Client: A loop arginine on my target, an ASCH domain-containing protein from an Acidobacteriota bacterium, draws much of my nanobody's CDR3 around it.

The target is MKALSIKQPWAHLVIHGLEGKYKTIETRVWQTRYRGDLLIVSSRSPVSRPWLPGPDAGDMEFGKAIGIVELADCREMIRRDETAAMCSVYPDAWSWVFENPRAIEPFEVTGRLRLYEVDYEIDQQLTANS

The starting nanobody is QVQLVESGGGLVQAGGSLRLSCAASGRAGSLQTMGWFRQAPGKEREFVAAIYIFLEITYYADSVKGRFTISRDNAKNTVYLQMNSLKPEDTAVYYCAAVDELLKPTPPENYDYWGQGTQVTVSS

Computed backbone of the complex, before any changes:
């Protein structure tokens, strides 16, 4: 399965959201023609203080596959993307549009740059409470 | 860097209203959270309200819930604090604060950028 590494807390907001609100756009300075299921791998932020607020803001998973999205589109970022991307538009930004976020049982993945392959079978890892 | 400038402070009678503004400039497009703190003489700086800018989720201290409203201008990096039903115990210097991370909004140590403050005085 194609995988993408996203820094915490952004990976959590892609898969789980906060108070029913999700990060549905990830931004990069590079694009892809790939569409379909995308495994989200969480990575550490280099500068991070420990707490998100809320009842589920406990320990975040780092260095793990935490969920799957459908990569539905990849297009040049526009101002209307800013809320979903949780950032302002910037030069050469591409909006990676995610749909159908779903949690999996987390497992360790050595993260790589850009898109990479992870050996994963979707029907064996989905959780009942996603 | 980010600069924060508060405005809208002043003297008001108890039961009155004020609207504070905080304009963010510089690299303000990376900000994730903006909030308001206050400090009365001889007291610790206390949390008043905050907003997660892009999530638009708001938080309030119990002492101000139902009286104060935090909001933002989507076209500008500006947040507002609408203060209604003001009481003498609301008298303080009000500080705008901001940070470029999603953190717990109540501890003042979670904010990296601070304004110089605006005085609010509520008379009986």
């Amino acid at each position: 399965m194609k995988a993408l590494s996203i820094k915490q807390p952004w990976a959590h907001l892609v898969i789980h959201g906060l108070e029913g609100k999700y990060k549905t756009i990830e931004t990069r300075v590079w694009q892809t023609r790939y569409r379909g299921d995308l495994l989200i791998v969480s990575s550490r932020s280099p500068v991070s203080r420990p707490w998100l607020p809320g009842p589920d803001a406990g320990d975040m998973e780092f260095g793990k596959a935490i969920g799957i999205v459908e990569l539905a589109d990849c297009r040049e970022m526009i101002r209307r993307d800013e809320t979903a991307a949780m950032c302002s538009v910037y030069p050469d930004a591409w909006s990676w549009v995610f749909e159908n976020p779903r949690a999996i049982e987390p497992f360790e993945v050595t993260g790589r740059l850009r898109l990479y392959e992870v050996d994963y079978e979707i029907d064996q890892q989905l959780t009942a409470n996603s | 860097q980010v600069q924060l400038v508060e405005s809208g402070g002043g003297l008001v009678q108890a039961g009155g209203s004020l609207r504070l503004s905080c304009a963010a400039s510089g690299r303000a497009g990376s900000l994730q959270t903006m909030g308001w703190f206050r400090q009365a003489p001889g007291k610790e700086r206390e949390f008043v309200a905050a907003i997660y800018i892009f999530l638009e989720i708001t938080y309030y201290a119990d002492s101000v819930k139902g009286r104060f409203t935090i909001s933002r201008d989507n076209a500008k990096n500006t947040v507002y604090l609408q203060m209604n039903s003001l009481k003498p115990e609301d008298t303080a210097v009000y500080y705008c604060a901001a940070v470029d991370e999603l953190l717990k909004p109540t501890p003042p140590e979670n904010y990296d950028y601070w304004g110089q403050g605006t005085q609010v005085t509520v008379s009986s």

Consultant: That is target Arg49, numbering each chain sequentially rather than by an antibody scheme. All structures and outcomes here are computed, not measured. Each variant is compared with the baseline, the best nanobody so far.

Client: In CDR3, Glu101 salt-bridges target Arg49, and Glu109 hydrogen-bonds it through the backbone. Is glutamate 101 to glycine with glutamate 109 to lysine worth synthesizing for tighter binding?

Consultant: Probably not; predicted binding looks unchanged. Gly101 loses steady contact and Lys109 only grazes the arginine, so both links seem dispensable.

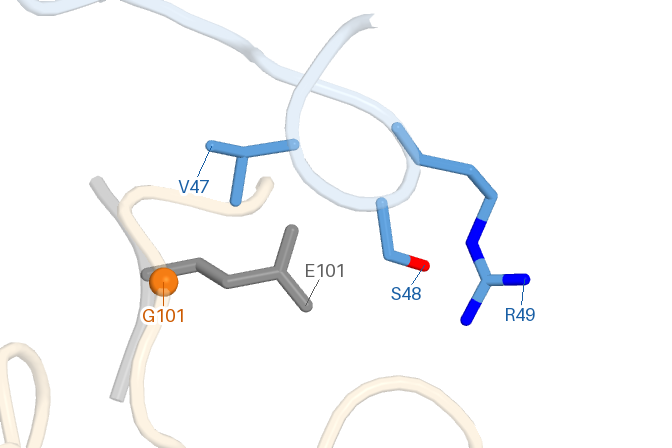
Glutamate 101 to glycine near target Arg49, with old side chain gray, new orange and target blue. Each close-up shows one of several predicted models, with close polar atoms joined by dashes; only those that persist from model to model count as bonds in the text.

Client: CDR1 Gly29 makes a backbone hydrogen bond to target Ser88; CDR2 Leu55 rests against target Lys21 and Met86. Is glycine 29 to threonine with leucine 55 to lysine a gain, loss or neutral?

Consultant: A large predicted loss, with no dependable pose. Lys55 might repel target Lys21, though either mutation could be responsible.

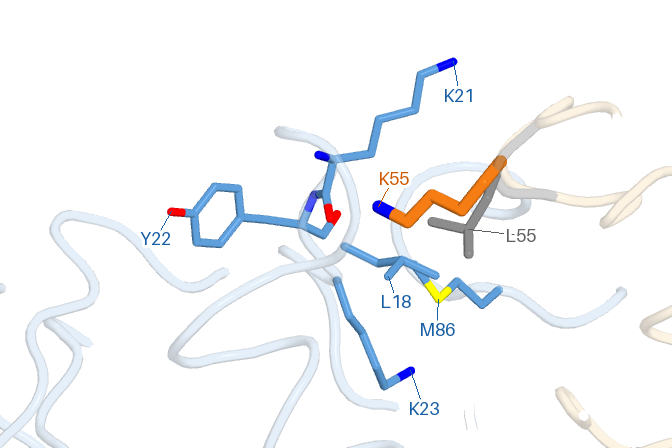
Leucine 55 to lysine, overlaid near target Lys21 and Met86.

Client: CDR3 Leu103 and Pro105 touch target Arg49 and Pro53, respectively. What happens with leucine 103 to proline and proline 105 to aspartate?

Consultant: Predicted binding gets much weaker, and the placement becomes uncertain. Relocating a proline may reshape the loop.

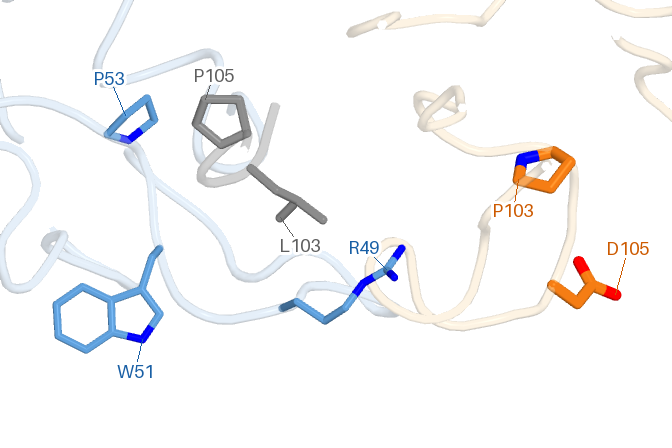
Leucine 103 to proline and proline 105 to aspartate, overlaid near target Arg49 and Pro53.

Client: CDR2 Ile57 lies against target Leu18 and Glu19. Does isoleucine 57 to serine, with leucine 103 to isoleucine beside target Arg49, compromise binding?

Consultant: No, it roughly matches the baseline in prediction. Ile103 keeps the arginine contact while Ser57 only skims the target, suggesting bulk at 57 is optional.

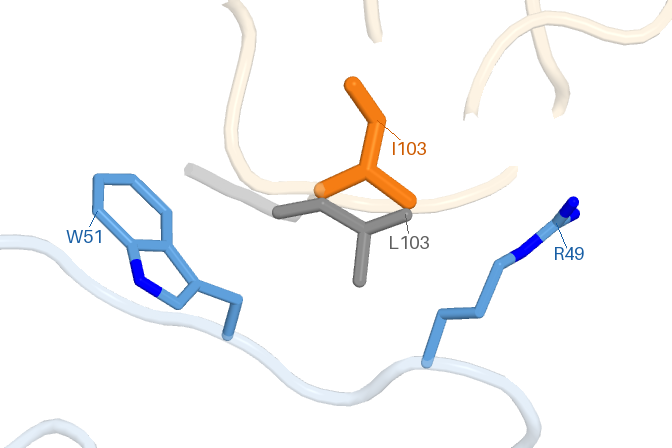
Leucine 103 to isoleucine near target Arg49 and Trp51.

Client: Tyr59 hydrogen-bonds target Glu19 and touches target Pro53. Is tyrosine 59 to lysine worth making, with leucine 103 to aspartate and glutamate 109 to aspartate, both at target Arg49?

Consultant: No, it is predicted to bind far worse, without a credible pose. The charges look complementary, but perhaps cannot replace nonpolar packing.

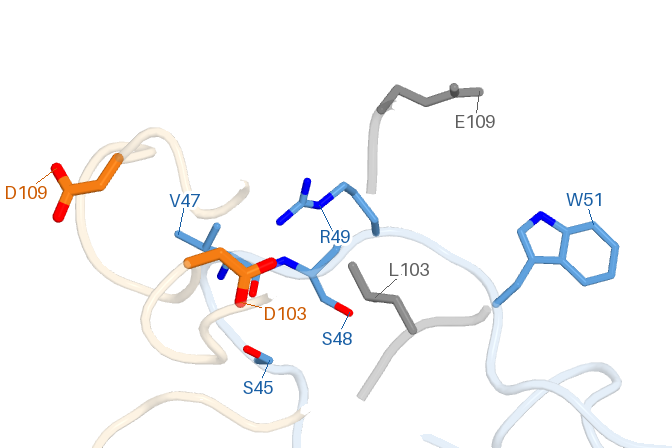
Leucine 103 to aspartate and glutamate 109 to aspartate, overlaid near target Arg49.

Client: Glu56 brushes target Lys21, and Leu102 leans on target Trp10. How would you label glutamate 56 to lysine with leucine 102 to glutamine?

Consultant: A large computed loss; no arrangement is convincing. Like charges near the lysine or a polar group against the tryptophan could explain it.

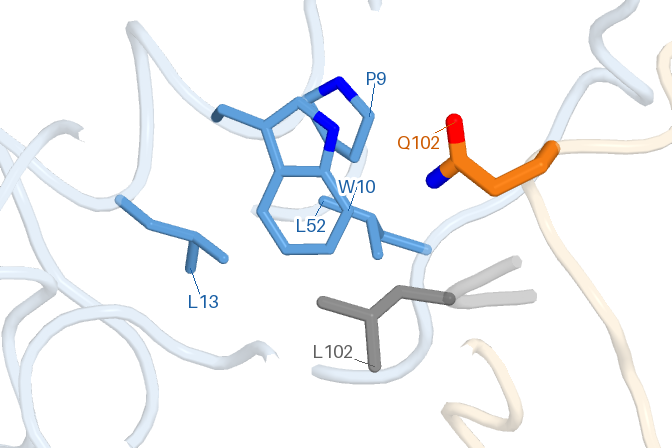
Leucine 102 to glutamine, overlaid near target Pro9 and Trp10.

Client: CDR2 Phe54 covers target Glu82, Met86 and Cys87. What about phenylalanine 54 to leucine, isoleucine 57 to arginine by target Leu18, and leucine 102 to tryptophan by target Trp10?

Consultant: Expected binding drops sharply, leaving no trustworthy pose. Losing one ring or crowding in another may hurt, but the three effects are inseparable.

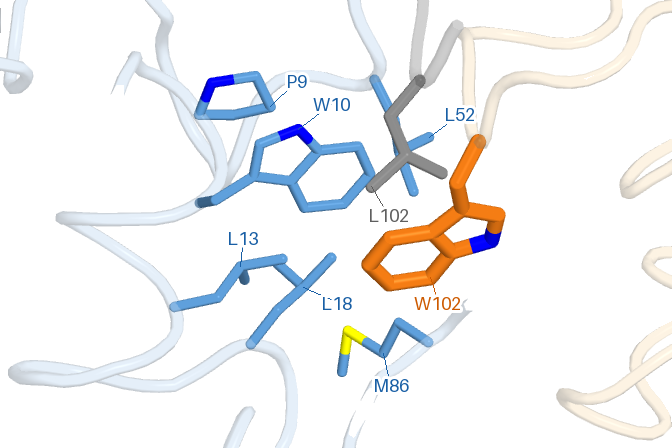
Leucine 102 to tryptophan near target Trp10 and Leu13.

Client: Gly29 meets target Ser88, Leu55 meets target Lys21 and Met86, and Tyr111 grazes target Arg49. Do glycine 29 to histidine, leucine 55 to glutamate and tyrosine 111 to aspartate compromise binding?

Consultant: Yes, severely, in a prediction with unresolved docking. Either charge at 55 now accompanies a loss, suggesting a nonpolar preference, but Gly29 also changes both times.

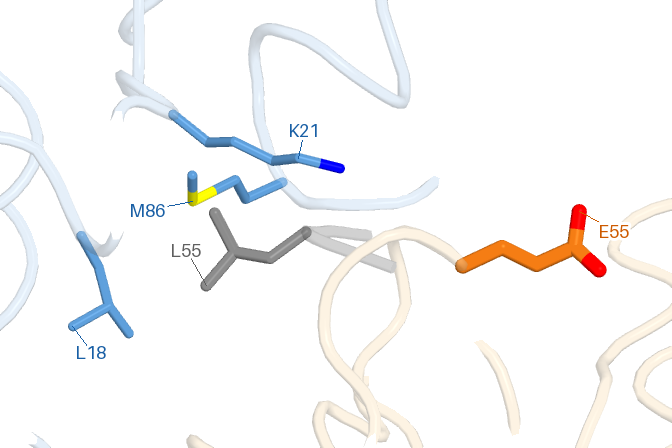
Leucine 55 to glutamate, overlaid near target Leu18, Lys21 and Met86.

Client: Should I synthesize phenylalanine 54 to valine with leucine 102 to methionine, at the contacts with target Met86 and Trp10, respectively?

Consultant: No, modelled binding is far worse, with no reliable placement. Both stay hydrophobic, so shape probably matters.

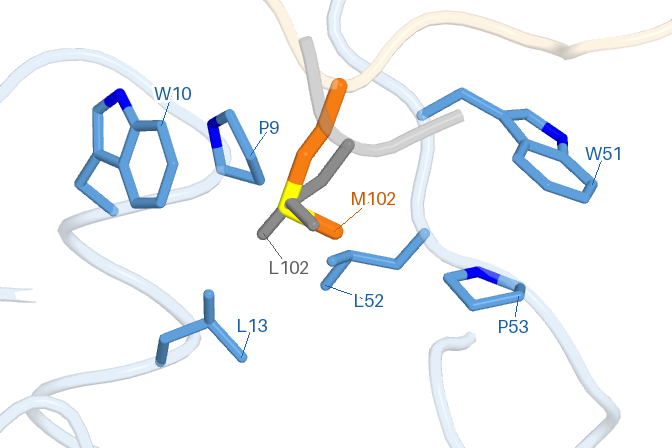
Leucine 102 to methionine near target Trp10 and Trp51.

Client: Phe54 spans target Glu82, Met86 and Cys87; Asn110's backbone bonds to target Arg49. Your label for phenylalanine 54 to tyrosine with asparagine 110 to histidine?

Consultant: A predicted gain, and both mutations enter the baseline. Tyr54 keeps the packing and adds a hydrogen bond to the target Ser88 backbone, while His110 retains the arginine bond. The hydroxyl plausibly helps, though it isn't tested alone.

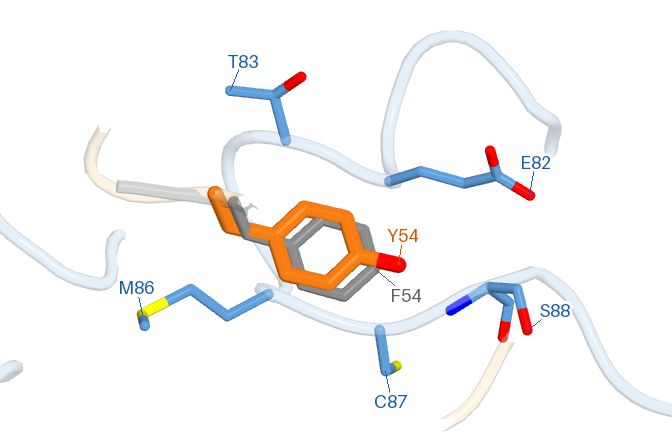
Phenylalanine 54 to tyrosine near target Met86, Cys87 and Ser88.

Client: Tyr52 touches target Leu18. What follows from tyrosine 52 to tryptophan, with tyrosine 54 to glutamate at that Ser88 contact?

Consultant: Much weaker predicted binding. Trp52 reaches target Trp10, Leu13, Leu52 and Met86, and Glu54 bonds to target Ser88. However, Glu54 loses contact with target Glu82, possibly through repulsion, and binder Gln32 loses its hydrogen bond to target Met86.

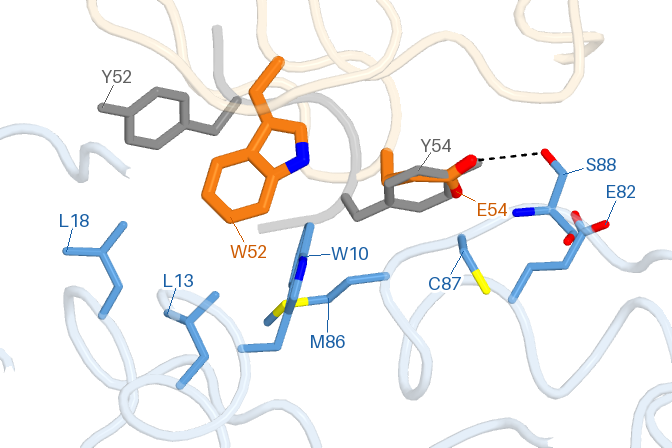
Tyrosine 54 to glutamate and tyrosine 52 to tryptophan near target Trp10, Glu82 and Met86.

Client: Pro105 now lacks steady contact. Does proline 105 to tryptophan, with tyrosine 54 to isoleucine over target Met86 and Cys87, compromise binding?

Consultant: Yes, heavily; the prediction settles on no pose. Isoleucine lacks both ring and hydroxyl, and the proline may have braced CDR3.

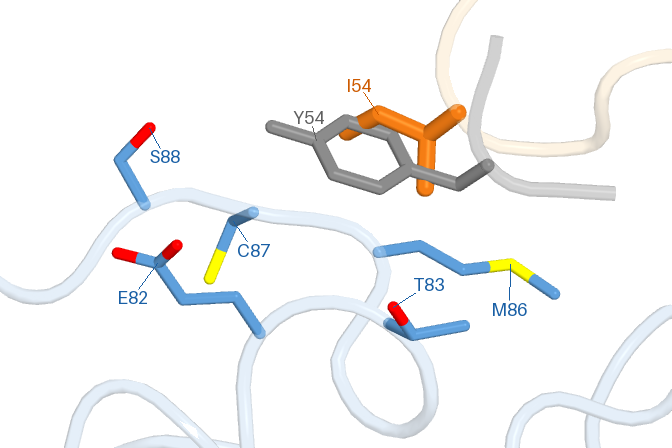
Tyrosine 54 to isoleucine near target Met86 and Ser88.

Client: Leu102 now touches target Pro9 and Trp10. Is leucine 102 to isoleucine worth making, with glycine 29 to tyrosine and tyrosine 54 to isoleucine, both at target Ser88?

Consultant: No, expected binding is far worse and the docking doubtful. Ile54 is again a suspect, though branching at 102 or bulk at 29 could contribute.

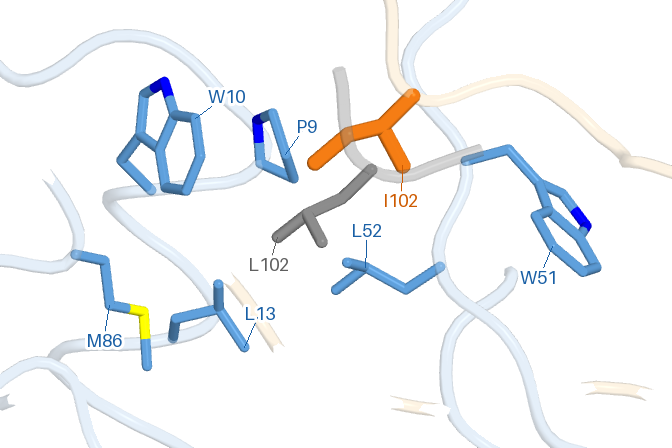
Leucine 102 to isoleucine near target Pro9 and Trp10.

Client: Asp100 has no steady partner, Glu101 bonds to target Ser48 and Arg49, and Leu103 touches that arginine. How do you label aspartate 100 to tryptophan, glutamate 101 to tryptophan and leucine 103 to tryptophan together?

Consultant: A predicted gain; all three join the baseline. The pose shifts, and each ring meets target Pro9 and Trp51. Trp100 also covers target Trp10, Trp101 and Trp103 share target Leu13 and Leu18, and Trp103 extends to target His12, Gly54, Pro55 and Met60. Burying this largely nonpolar surface probably outweighs the lost salt bridge.

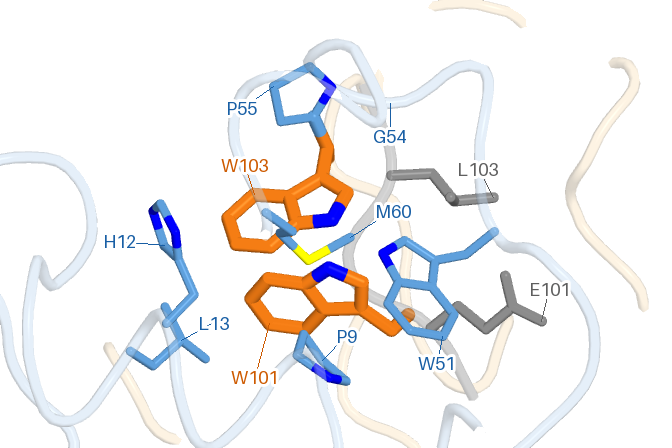
Leucine 103 to tryptophan and glutamate 101 to tryptophan near target Pro9 and Trp51, with the old binder overlaid on the new pose.

Client: What happens with tryptophan 103 to methionine in that patch, plus tyrosine 54 to leucine over target Met86?

Consultant: Computed binding falls steeply, with no clear pose. Smaller aliphatic chains probably cannot cover what these rings do.

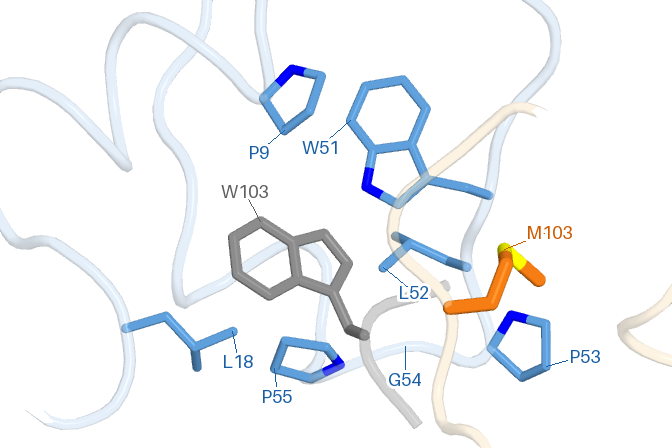
Tryptophan 103 to methionine, overlaid near target Trp51 and Pro55.

Client: Tyr59 bonds to target Glu19, Trp101 occupies the nonpolar patch, and His110 skims target Arg49 and Pro53. Do tyrosine 59 to asparagine, tryptophan 101 to valine and histidine 110 to tyrosine compromise binding?

Consultant: Yes, greatly, as modelled. Asn59 loses contact, the pose shifts, and Val101 and Trp103 lie against target Arg49, which Tyr110 only brushes. Trp101 may help hold CDR3 on the patch.

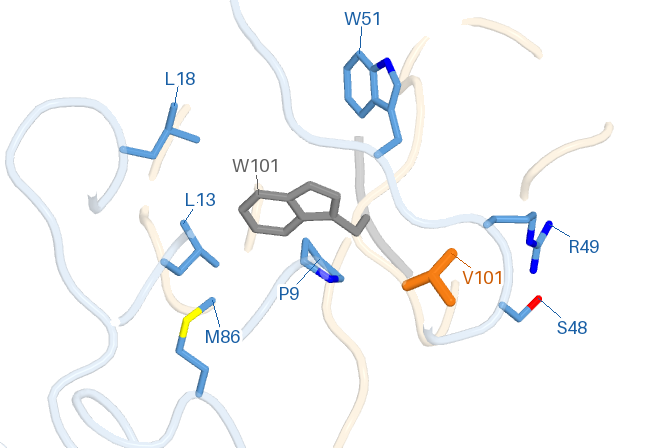
Tryptophan 101 to valine near target Leu13, Arg49 and Trp51.

Client: Leu55 contacts target Leu18, Lys21 and Met86, and Tyr59 holds target Glu19. Is leucine 55 to methionine with tyrosine 59 to glutamate worth synthesizing?

Consultant: No, it is predicted to bind worse. Met55 keeps the other contacts but loses target Leu18, and Glu59 likely repels target Glu19.

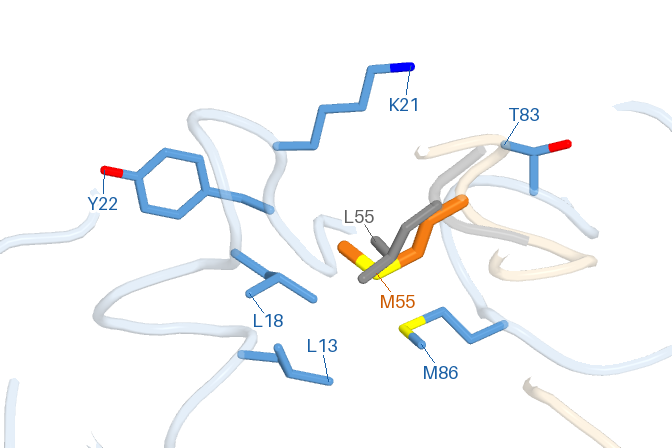
Leucine 55 to methionine near target Leu18, Lys21 and Met86.

Client: Tyr52 touches target Leu18, Trp100 covers target Pro9, Trp10 and Trp51, and Lys104 grazes target Pro55. Your label for tyrosine 52 to arginine, tryptophan 100 to lysine and lysine 104 to asparagine?

Consultant: A large predicted loss. None of the replacements holds steady contact, probably because charged chains suit these nonpolar partners poorly.

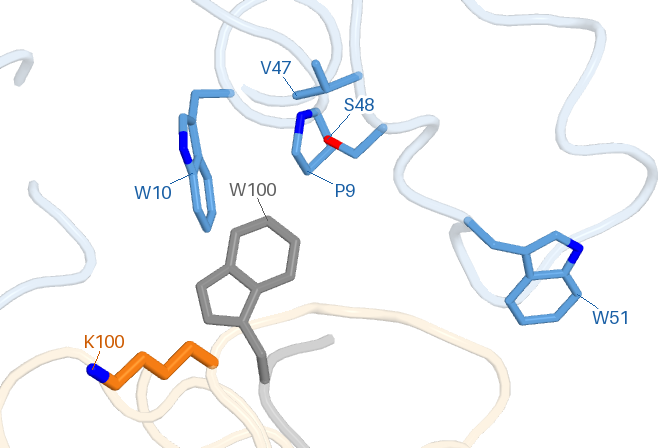
Tryptophan 100 to lysine near target Pro9, Trp10 and Trp51.

Client: Which design is best overall?

Consultant: The one carrying Tyr54, Trp100, Trp101, Trp103 and His110. Its modelled interface is confident, and predicted binding is far better than at the start.

Its sequence is QVQLVESGGGLVQAGGSLRLSCAASGRAGSLQTMGWFRQAPGKEREFVAAIYIYLEITYYADSVKGRFTISRDNAKNTVYLQMNSLKPEDTAVYYCAAVWWLWKPTPPEHYDYWGQGTQVTVSS

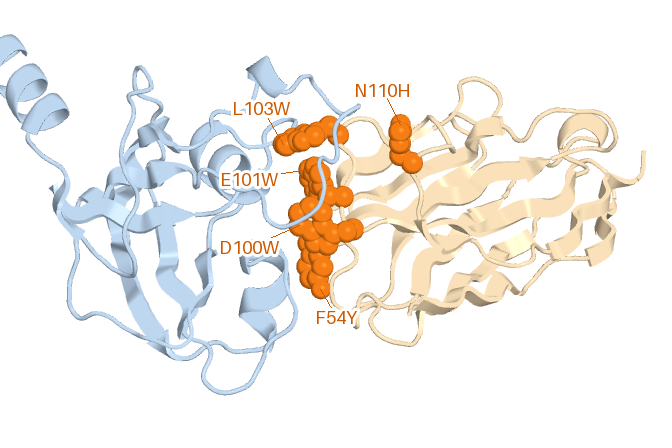
The final complex, with target pale blue, binder pale orange and side chains differing from the start as orange spheres.

Client: So what does this target want?

Consultant: The predictions favor tryptophans at binder 100, 101 and 103 over target Pro9, Trp51 and their nonpolar neighbors. In CDR2, they favor an aromatic at 54, preferably tyrosine reaching target Ser88, Tyr52 and Leu55 against target Leu18, and Tyr59 bonding to target Glu19. Binder Gln32 holds target Trp10 and Met86, and binder Asp112 keeps a salt bridge to target Arg49, while the one from 101 appears expendable.

Every variant replacing Gly29, Leu102 or Pro105 fares badly, though always alongside other mutations. The predictions argue against removing the interface rings, putting charge on nonpolar surfaces, or facing target Glu19 with another acid.